# Fitting a minibinder to ribosomal protein uL5

How do you grip a surface where oily side chains sit right beside charged ones? A binder has to cover the hydrocarbon without burying a charge that has no partner. That was the problem posed by this site on the large ribosomal subunit protein uL5 from Katanobacteria.

The target sequence: MNKESIRNNYINNVVPKWMTEGKVSNIMAMPAITKIIVNTGIGDIKENKDMIEQLVEQMGKITGQKPVVTKARQSIAAFNVREGMPVGVRVTLRGERMYHFLEKLFSYTLPRTRDFQGISPNGFDGHGNYSFGLTEQLPFLEIDPNNVRRSFGLQVTIVTSTNDDTIARELLTELGAPFSTSKEEGEKE

The starting binder, 63 residues long: DEEIEEEDKKEFKEFVKKAKKVFKKLKKKHGLTKEDLKKFLKNYNPKADEYLGEDDYDDDVFD

Computed backbone of the complex, before any changes:
């Protein structure tokens, strides 16, 4: 899809539209996406240095930014995790990399998942932030399937400047987020 | 890191130019002021004060 970038759509189209329609009472109420956090757990590969390095490399390709390996600050007996062990890989995206990642995610990655029916509108946290998960990295174009030794899941969290989930959902919808609609009605009765 | 910061700053300044154009179109209808632009940009990017100087806000848009 050769559409206007999400950043340009936001400033050229969404902001003026919401001001004109009265959807926001003043410009200070206009929400924005402030950052995106992409996170994955290391889990069963925590003692395999080569697999952790591959995971870091793949996260870097997917996000366009060098990830950080997060480490346990204390022991967690329920998960056999000792202080100082790697527990996850995280990237925080802002600015152009954030918008570029969103464009790929909404337009290419999510539609490429098998049986994609939309992302759940119930992923909001009550404070204007949205999270959803992908079970594998394979839908990303940056990933070479011949070099994948193990699938890993990703959690994506979109942080906005509003505390209102309804406003945040409407913003993401205007920016192209493919929210599910039909399953939500069926689930509610 | 330092390369990412400089790229982010440059891209944000380009966004500011676009925001000024949009605010110019909207100011008559909605009573937008230079202070409104400053507040919008700070809400949009928490590092706006780090990236922008006084001259980035000074413009004929709101004269």
């Amino acid at each position: 899809m050769n559409k206007e970038s999400i950043r340009n759509n936001y400033i050229n189209n969404v902001v003026p539209k919401w001001m004109t329609e009265g959807k926001v009472s003043n410009i200070m109420a206009m929400p924005a996406i402030t950052k995106i956090i992409v996170n994955t757990g290391i889990g069963d590969i925590k003692e395999n240095k080569d697999m952790i390095e591959q995971l870091v490399e793949q996260m870097g390709k997917i996000t366009g930014q060098k990830p950080v390996v997060t480490k346990a600050r204390q022991s967690i007996a329920a998960f056999n995790v000792r202080e100082g062990m790697p527990v996850g890989v995280r990237v925080t995206l802002r600015g152009e990399r954030m918008y570029h990642f969103l464009e790929k995610l909404f337009s290419y990655t999510l539609p490429r998942t098998r049986d994609f029916q939309g992302i759940s509108p119930n992923g909001f946290d009550g404070h204007g932030n949205y999270s959803f998960g992908l079970t594998e990295q394979l839908p990303f174009l940056e990933i070479d399937p011949n070099n994948v030794r193990r699938s890993f899941g990703l959690q994506v969290t979109i942080v906005t400047s509003t505390n209102d989930d309804t406003i945040a959902r409407e913003l993401l919808t205007e920016l192209g987020a493919p929210f599910s609609t039909s399953k939500e009605e069926g689930e509610k009765e | 890191d330092e390369e990412i910061e400089e790229e982010d700053k440059k891209e944000f300044k380009e966004f500011v130019k676009k925001a000024k154009k949009v605010f110019k179109k909207l100011k008559k209808k909605h009573g937008l002021t230079k202070e409104d632009l400053k507040k919008f940009l700070k809400n949009y990017n928490p590092k706006a004060d780090e990236y922008l100087g006084e001259d980035d806000y000074d413009d004929d848009v709101f004269d």

Nothing was measured in a lab: every structure was computed, and every effect was called from a prediction of the interface.

In the starting model, the binder's first helix ran from target Arg97, past Ile11, to Met19. A loop led into the second helix, which lay over target Ile27 and Met30. At each step, a script made replacements in the best design so far.

## 1. E11R+K29P+D36L

Within the binder, the E11R+K29P+D36L change decreased its predicted affinity for the target. Binder Glu11 had formed a salt bridge with target Arg7, so arginine may have turned attraction into repulsion. Proline could also have strained the first helix, while Leu36 replaced an aspartate resting on target Ile27. With no reliable pose, the causes stayed unresolved.

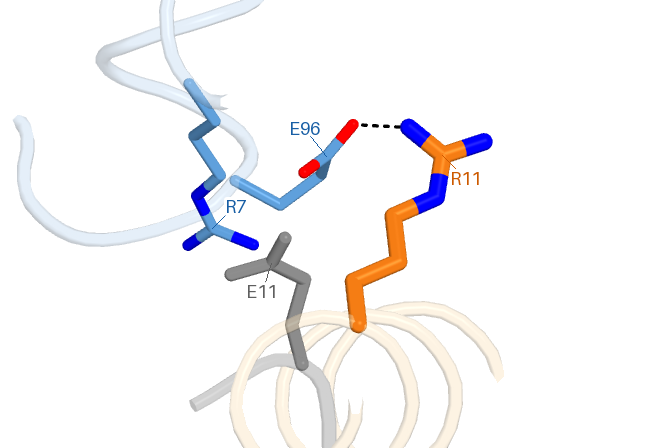
E11R near target Arg7 and Glu96, with the old side chain gray, the new one orange and target residues blue. Only one of the repeated predictions is pictured each time, with dashes for its possible hydrogen bonds; some don't hold up in repeat predictions, and the text doesn't count them.

## 2. A19D+L26I+K29R

The predicted verdict on A19D+L26I+K29R was a large setback. Binder Ala19 had sat against target Ile11, Leu26 against Pro16, and Lys29 at the fringe near Thr20. The model could not place the variant with confidence. My main suspect was Asp19, since pressing a carboxylate against hydrocarbon costs it its water.

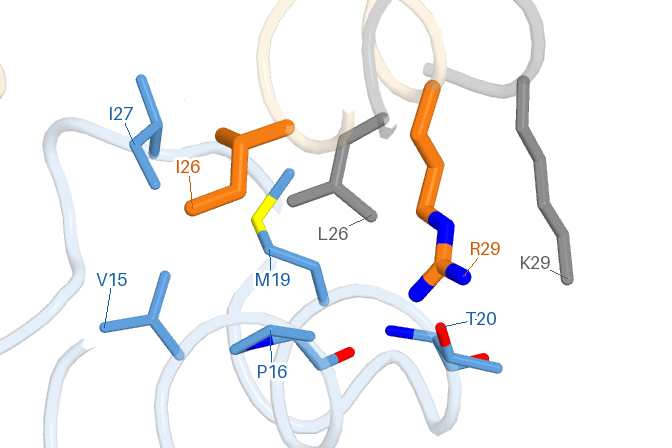
K29R and L26I laid onto the earlier pose, near target Pro16, Met19 and Thr20.

## 3. I4H+F40M

After I4H+F40M, the computed affinity was far lower. Binder Ile4 had leaned on target Arg97, and Phe40, in the second helix, had covered Tyr10, Ile11, Val15, Ile27 and Met30. Histidine is more polar than isoleucine, and methionine more flexible than phenylalanine, but no dependable pose emerged to show which mattered.

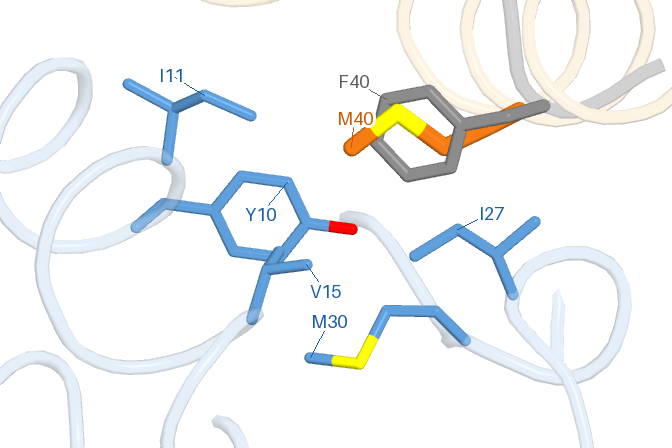
F40M among target Tyr10, Ile11, Val15, Ile27 and Met30.

## 4. H30Q+D36E+N43T

The H30Q+D36E+N43T change weakened modelled binding and left the pose uncertain. Binder His30 had touched target Met19, and Asp36 had touched Ile27. Asn43 had hydrogen-bonded to target Ser161 and the Met30 backbone, and a shorter, branched threonine may not have reached those partners.

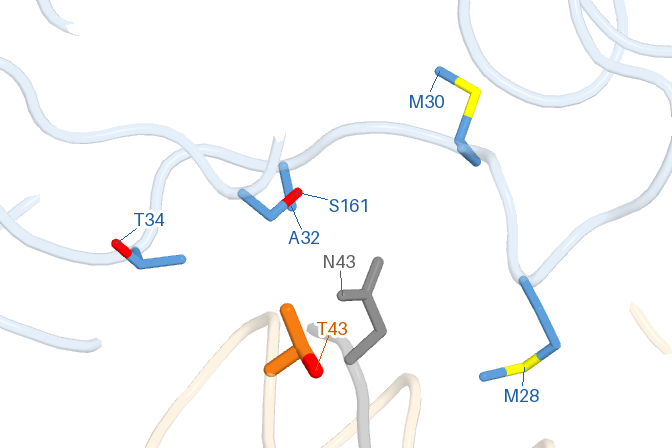
N43T near target Met28, Met30 and Ser161.

## 5. D8N+L32W+K39F

D8N+L32W+K39F came out as a predicted setback. Binder Asp8 had only grazed the target around Gly95, while Leu32 in the loop lay on Ile27 and Lys39 on Met28. Aromatic rings might seem natural partners for those two, but they need room. Crowding was only a guess, because the variant had no trustworthy pose.

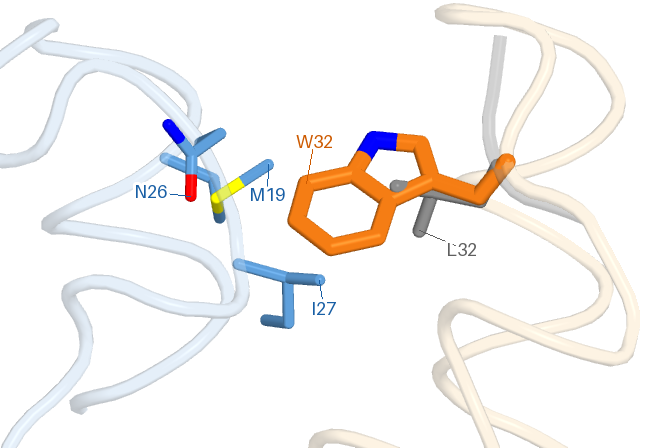
L32W laid onto the earlier pose, beside target Met19, Asn26 and Ile27.

## 6. E11R+N43S+Y44F

After E11R+N43S+Y44F, the expected affinity was lower. Arginine again replaced the binder's acidic partner for target Arg7. Serine shortened the reach of binder position 43, and phenylalanine removed the hydroxyl through which Tyr44 had bonded to target Arg7 and Tyr99. Any of these could have contributed, and the placement was too uncertain to tell.

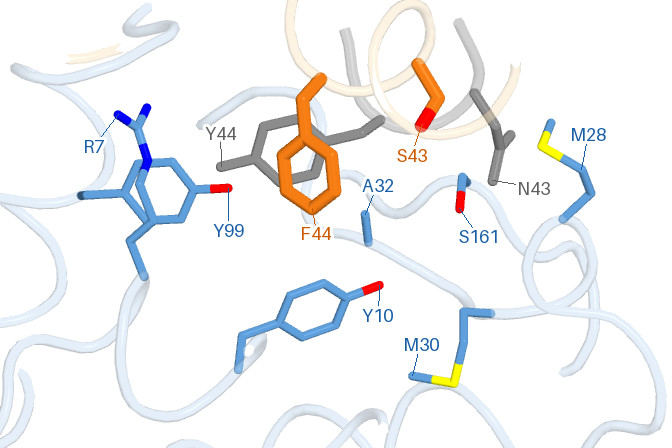
Y44F and N43S with target Arg7, Tyr10, Met30, Tyr99 and Ser161.

## 7. I4V+K29L+K39A

The I4V+K29L+K39A change did not appreciably alter the predicted affinity. Binder Val4 still met target Arg97, Ala39 still met Met28, and Leu29 made no lasting contact. Binder Tyr44 lost its hydrogen bond to target Arg7, which suggested that this bond was dispensable. The starting binder remained the best design so far.

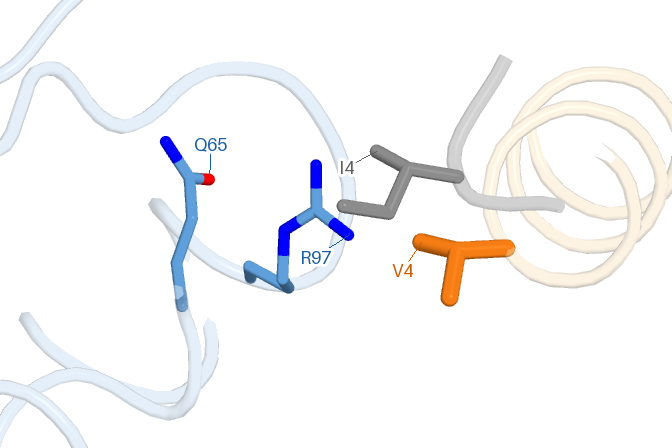
I4V beside target Gln65 and Arg97.

## 8. E7R+F23Y+Y44W

For E7R+F23Y+Y44W, the prediction was a setback, with no settled pose. Binder Glu7 had paired with target Arg97, so reversing its charge plausibly hurt. Tyr23 added a hydroxyl where phenylalanine had met target Ile27, and Trp44 enlarged the ring that had lain on Tyr10 and Ala32. Their separate effects could not be read.

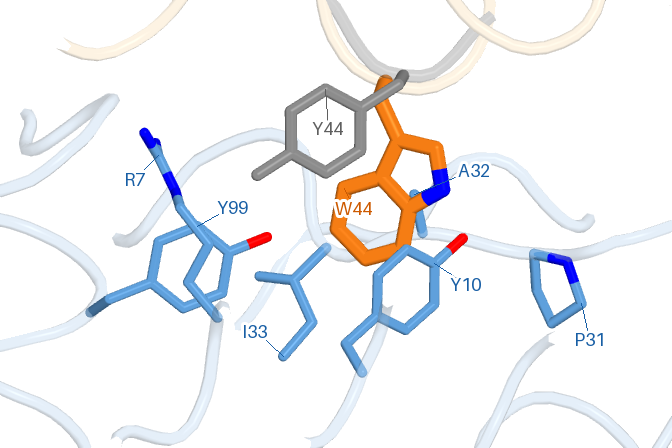
Y44W laid onto the earlier pose, near target Arg7, Tyr10, Ala32 and Tyr99.

## 9. F12N+F23Q+N43I

After F12N+F23Q+N43I, the modelled affinity was much lower, and the pose was unreliable. Binder Phe12 had brushed target Arg7, and Phe23 had rested on Ile27. Making both polar may have weakened the binder's own core as well as the interface. Isoleucine, meanwhile, could not supply the side-chain hydrogen bonds of binder Asn43.

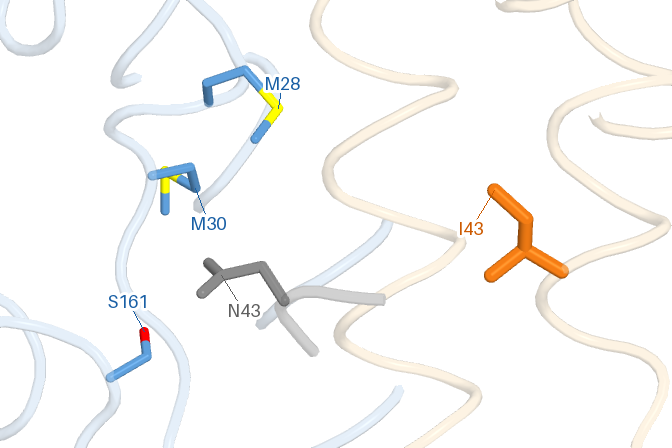
N43I laid onto the earlier pose, near target Met28, Met30 and Ser161.

## 10. K18L+D36A+K39Q

The K18L+D36A+K39Q change increased the binder's predicted affinity. Binder Lys18 had hydrogen-bonded to target Asn8, whereas leucine settled against Ile11. Ala36 only skimmed target Ile27 and Met28, and Gln39 kept the contact with Met28. Elsewhere, binder Glu11 no longer sat close to the like charge of target Glu96, though Ile4 lost Arg97 and Tyr44 lost its bond to Arg7.

Removing charges beside oily residues probably helped, but the credit belonged to the group. This became the best design so far.

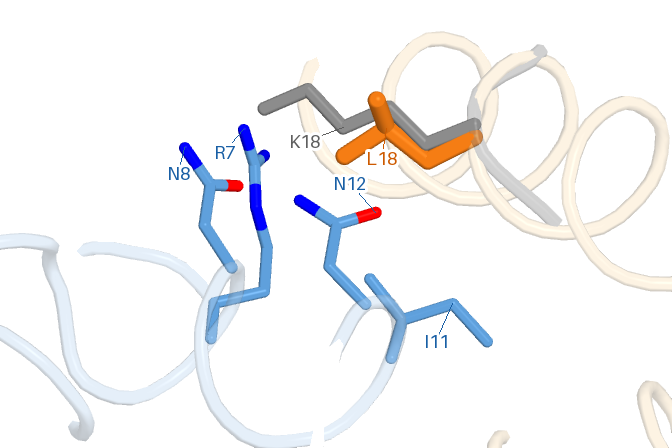
K18L near target Arg7, Asn8, Ile11 and Asn12.

## 11. L18E+V22Y

L18E+V22Y amounted to a large computed setback. Binder Leu18 and Val22, a helical turn apart, had both covered target Ile11, with Val22 also touching Pro16. Glutamate brought charge back to this patch, and tyrosine may have been too bulky. No credible pose was available to check either idea.

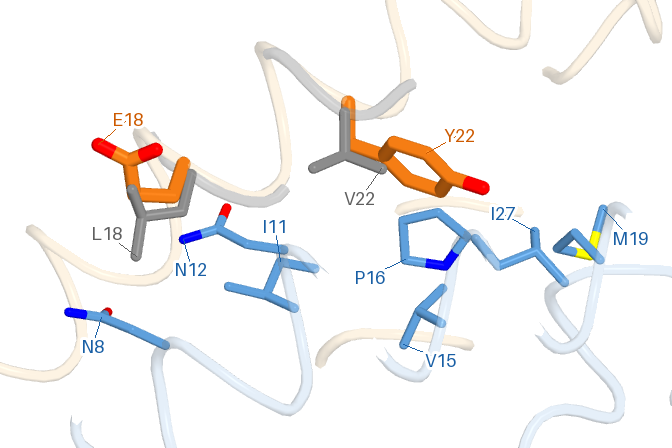
V22Y and L18E near target Ile11, Val15 and Pro16.

## 12. F23I+F40L

After F23I+F40L, the predicted affinity was lower. Binder Ile23 scarcely reached target Ile27, and Leu40 kept Met30 but let go of Ile11, Val15 and Ile27. Binder Tyr44 also lost its hydrogen bond to target Tyr99. Both replacements were hydrophobic, yet together they seemed to leave the patch less well covered.

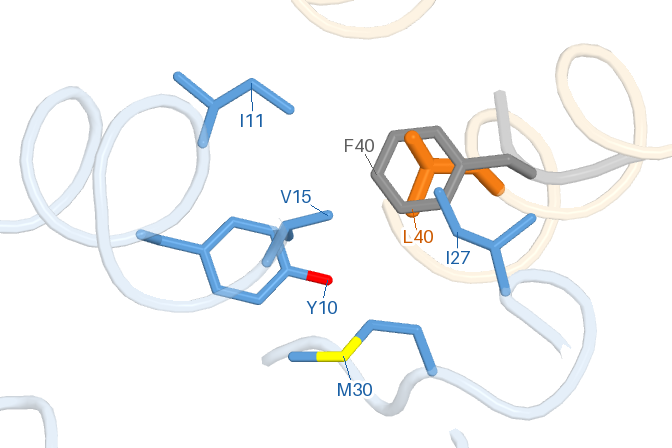
F40L among target Ile11, Val15, Ile27 and Met30.

## 13. E11D+F40M

The E11D+F40M change strengthened modelled binding. Binder Asp11 kept the salt bridge to target Arg7 and the contacts with Gly95 and Glu96, despite lying near the latter's charge. Met40 touched target Tyr10 and Ile27, less than phenylalanine had covered, and Leu18 slipped off Ile11.

Further along, binder Lys29 gained a hydrogen bond to target Thr20, Leu32 reached Met19, and Leu37 reached Ile27, so the binder may have seated itself differently. F40M had also been in step 3, with a different background and partner, which shows how risky it is to blame one member of a losing group. Both replacements were carried forward.

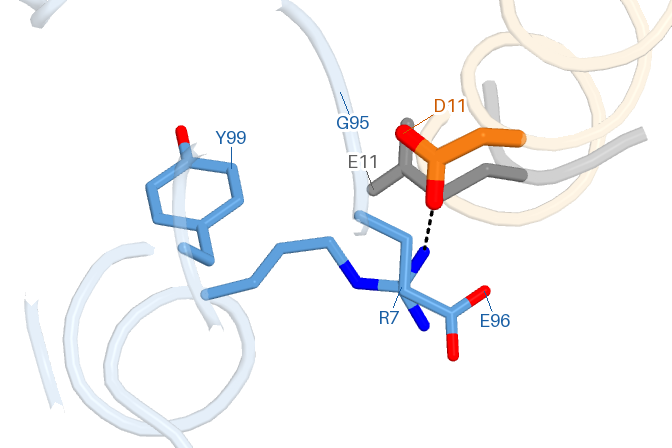
E11D with target Arg7, Gly95, Glu96 and Tyr99.

## 14. M40V+K47R

The predicted result of M40V+K47R was a large setback. Binder Val40 held target Ile27 but lost Tyr10, and loop position 47 made no steady contact before or after. Binder Glu7 lost its salt bridge to target Arg97 while Glu5 and Asp8 gained their own, and Ile4 and Asp11 left Gln65 and Gly95, respectively. Uncovering Tyr10 may have mattered, but these mixed changes did not explain so large a drop.

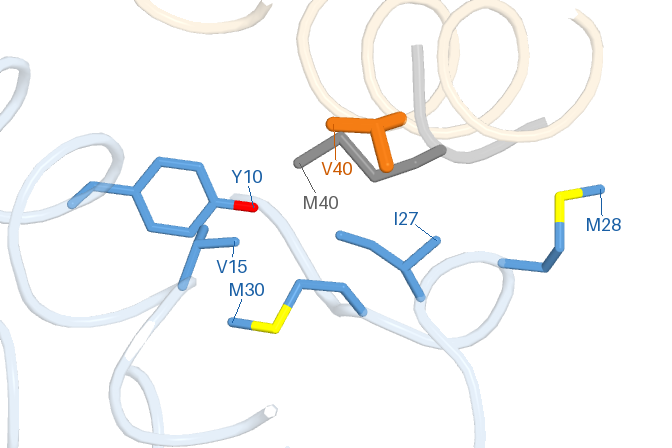
M40V near target Tyr10, Ile27, Met28 and Met30.

## 15. M40V+Y44W

After M40V+Y44W, the computed affinity was higher. Binder Val40 again gave up target Tyr10, lying on Ile27 and Met28. Trp44 lost tyrosine's contacts with target Tyr99, but spread across Tyr10, Ile11, Val15, Met30 and Ala32 and hydrogen-bonded to the Met30 backbone. The gain came even though binder Asp11 lost its salt bridge to Arg7 and Phe23 left Ile27.

The contrast with step 14 suggested that the two positions worked together, with the indole covering ground that valine could not. Tryptophan had not rescued step 8, where Phe40 was present and other replacements came along. This pair joined the best design so far.

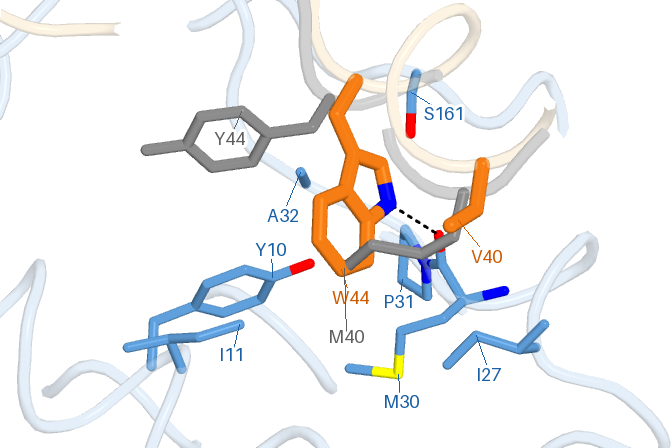
Y44W and M40V with target Tyr10, Ile11, Ile27, Met30 and Ala32.

## 16. D11L+L18A

The D11L+L18A change sharply decreased the predicted affinity and left no convincing pose. By now, binder Asp11 was hydrogen-bonded to the backbone of target Glu96, a bond that leucine's side chain cannot make. Leu18 had been lying on target Arg7 and Ile11, probably beyond alanine's reach.

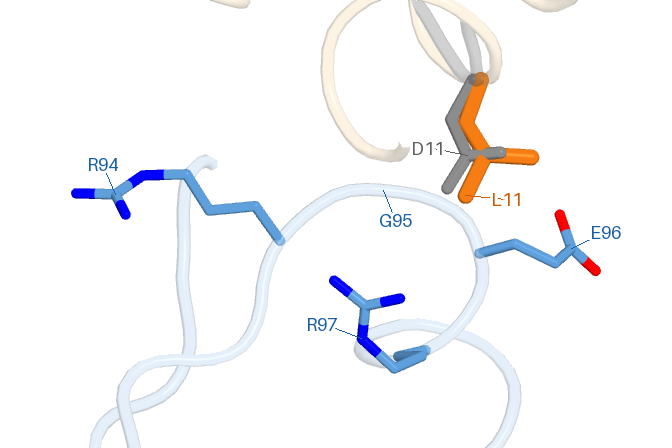
D11L laid onto the earlier pose, beside target Arg94, Gly95, Glu96 and Arg97.

## 17. L26A+V40A

L26A+V40A registered as a large setback in the predictions. Binder Leu26 had covered target Pro16 and Met19, and Val40 had covered Ile27 and Met28. Trimming both to methyl groups probably left gaps, although the model could not position the variant well enough to show them.

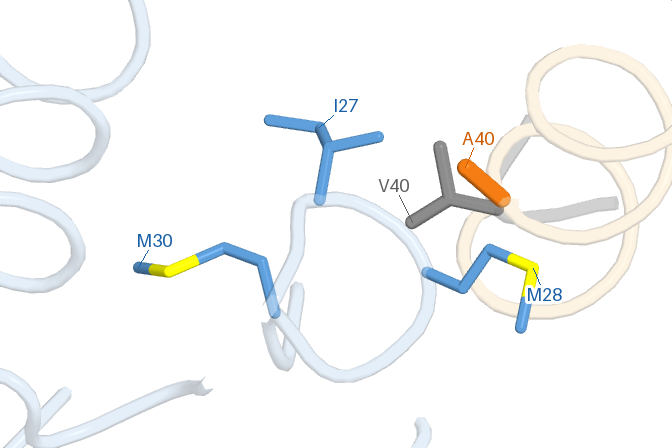
V40A beside target Ile27, Met28 and Met30.

## 18. L18F+K29G+A36L

After L18F+K29G+A36L, the expected affinity was far lower, and the pose was doubtful. Phenylalanine may have crowded target Arg7 and Ile11, where binder Leu18 had fitted, and Leu36 may have crowded Met28, where alanine had sat. Glycine removed the side chain with which binder Lys29 had bonded to target Thr20, and it also tends to loosen helices.

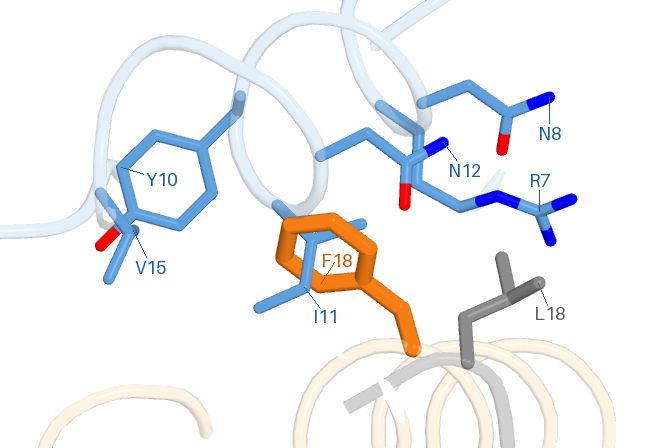
L18F laid onto the earlier pose, near target Arg7, Asn8 and Ile11.

## What this target wants

The best design overall came from step 15 and carried E11D+K18L+D36A+K39Q+F40V+Y44W. Its interface was modelled confidently, and its predicted binding was far better than that of the starting design.

Its sequence: DEEIEEEDKKDFKEFVKLAKKVFKKLKKKHGLTKEALKQVLKNWNPKADEYLGEDDYDDDVFD

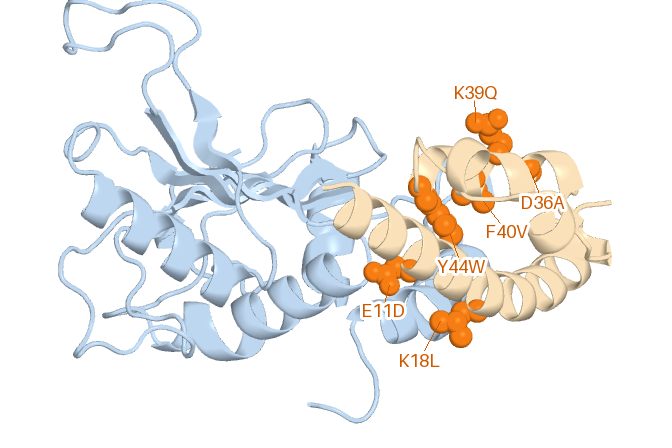
The final complex, with the target pale blue, the binder pale orange and side chains that differ from the start as orange spheres.

The predictions favored a continuous hydrophobic face. On the binder's first helix, Phe15, Leu18, Ala19 and Val22 surrounded target Ile11, and Leu26 covered Pro16 and Met19. Binder Leu32, Leu37 and Val40 gathered on target Ile27, with small Ala36 and neutral Gln39 beside Met28. Valine at position 40 was favored in the company of Trp44, whose broad ring covered the patch around target Tyr10 and bonded to the Met30 backbone.

At the edges, the models favored matched polar groups. Binder Glu7 and Asp8 paired with target Arg97, Asp11 bonded to the Glu96 backbone, Lys29 to Thr20, and Asn43 to the Met28 backbone.

Because replacements came in groups, the warnings are inferences. The predictions argued against arginine at binder positions 7 and 11, charges facing target Ile11, extra bulk at binder positions 18, 22 and 32, leucine at 36, and cutting the main hydrophobic contacts back to alanine. Above all, they favored nonpolar side chains sized to fit together with their neighbours.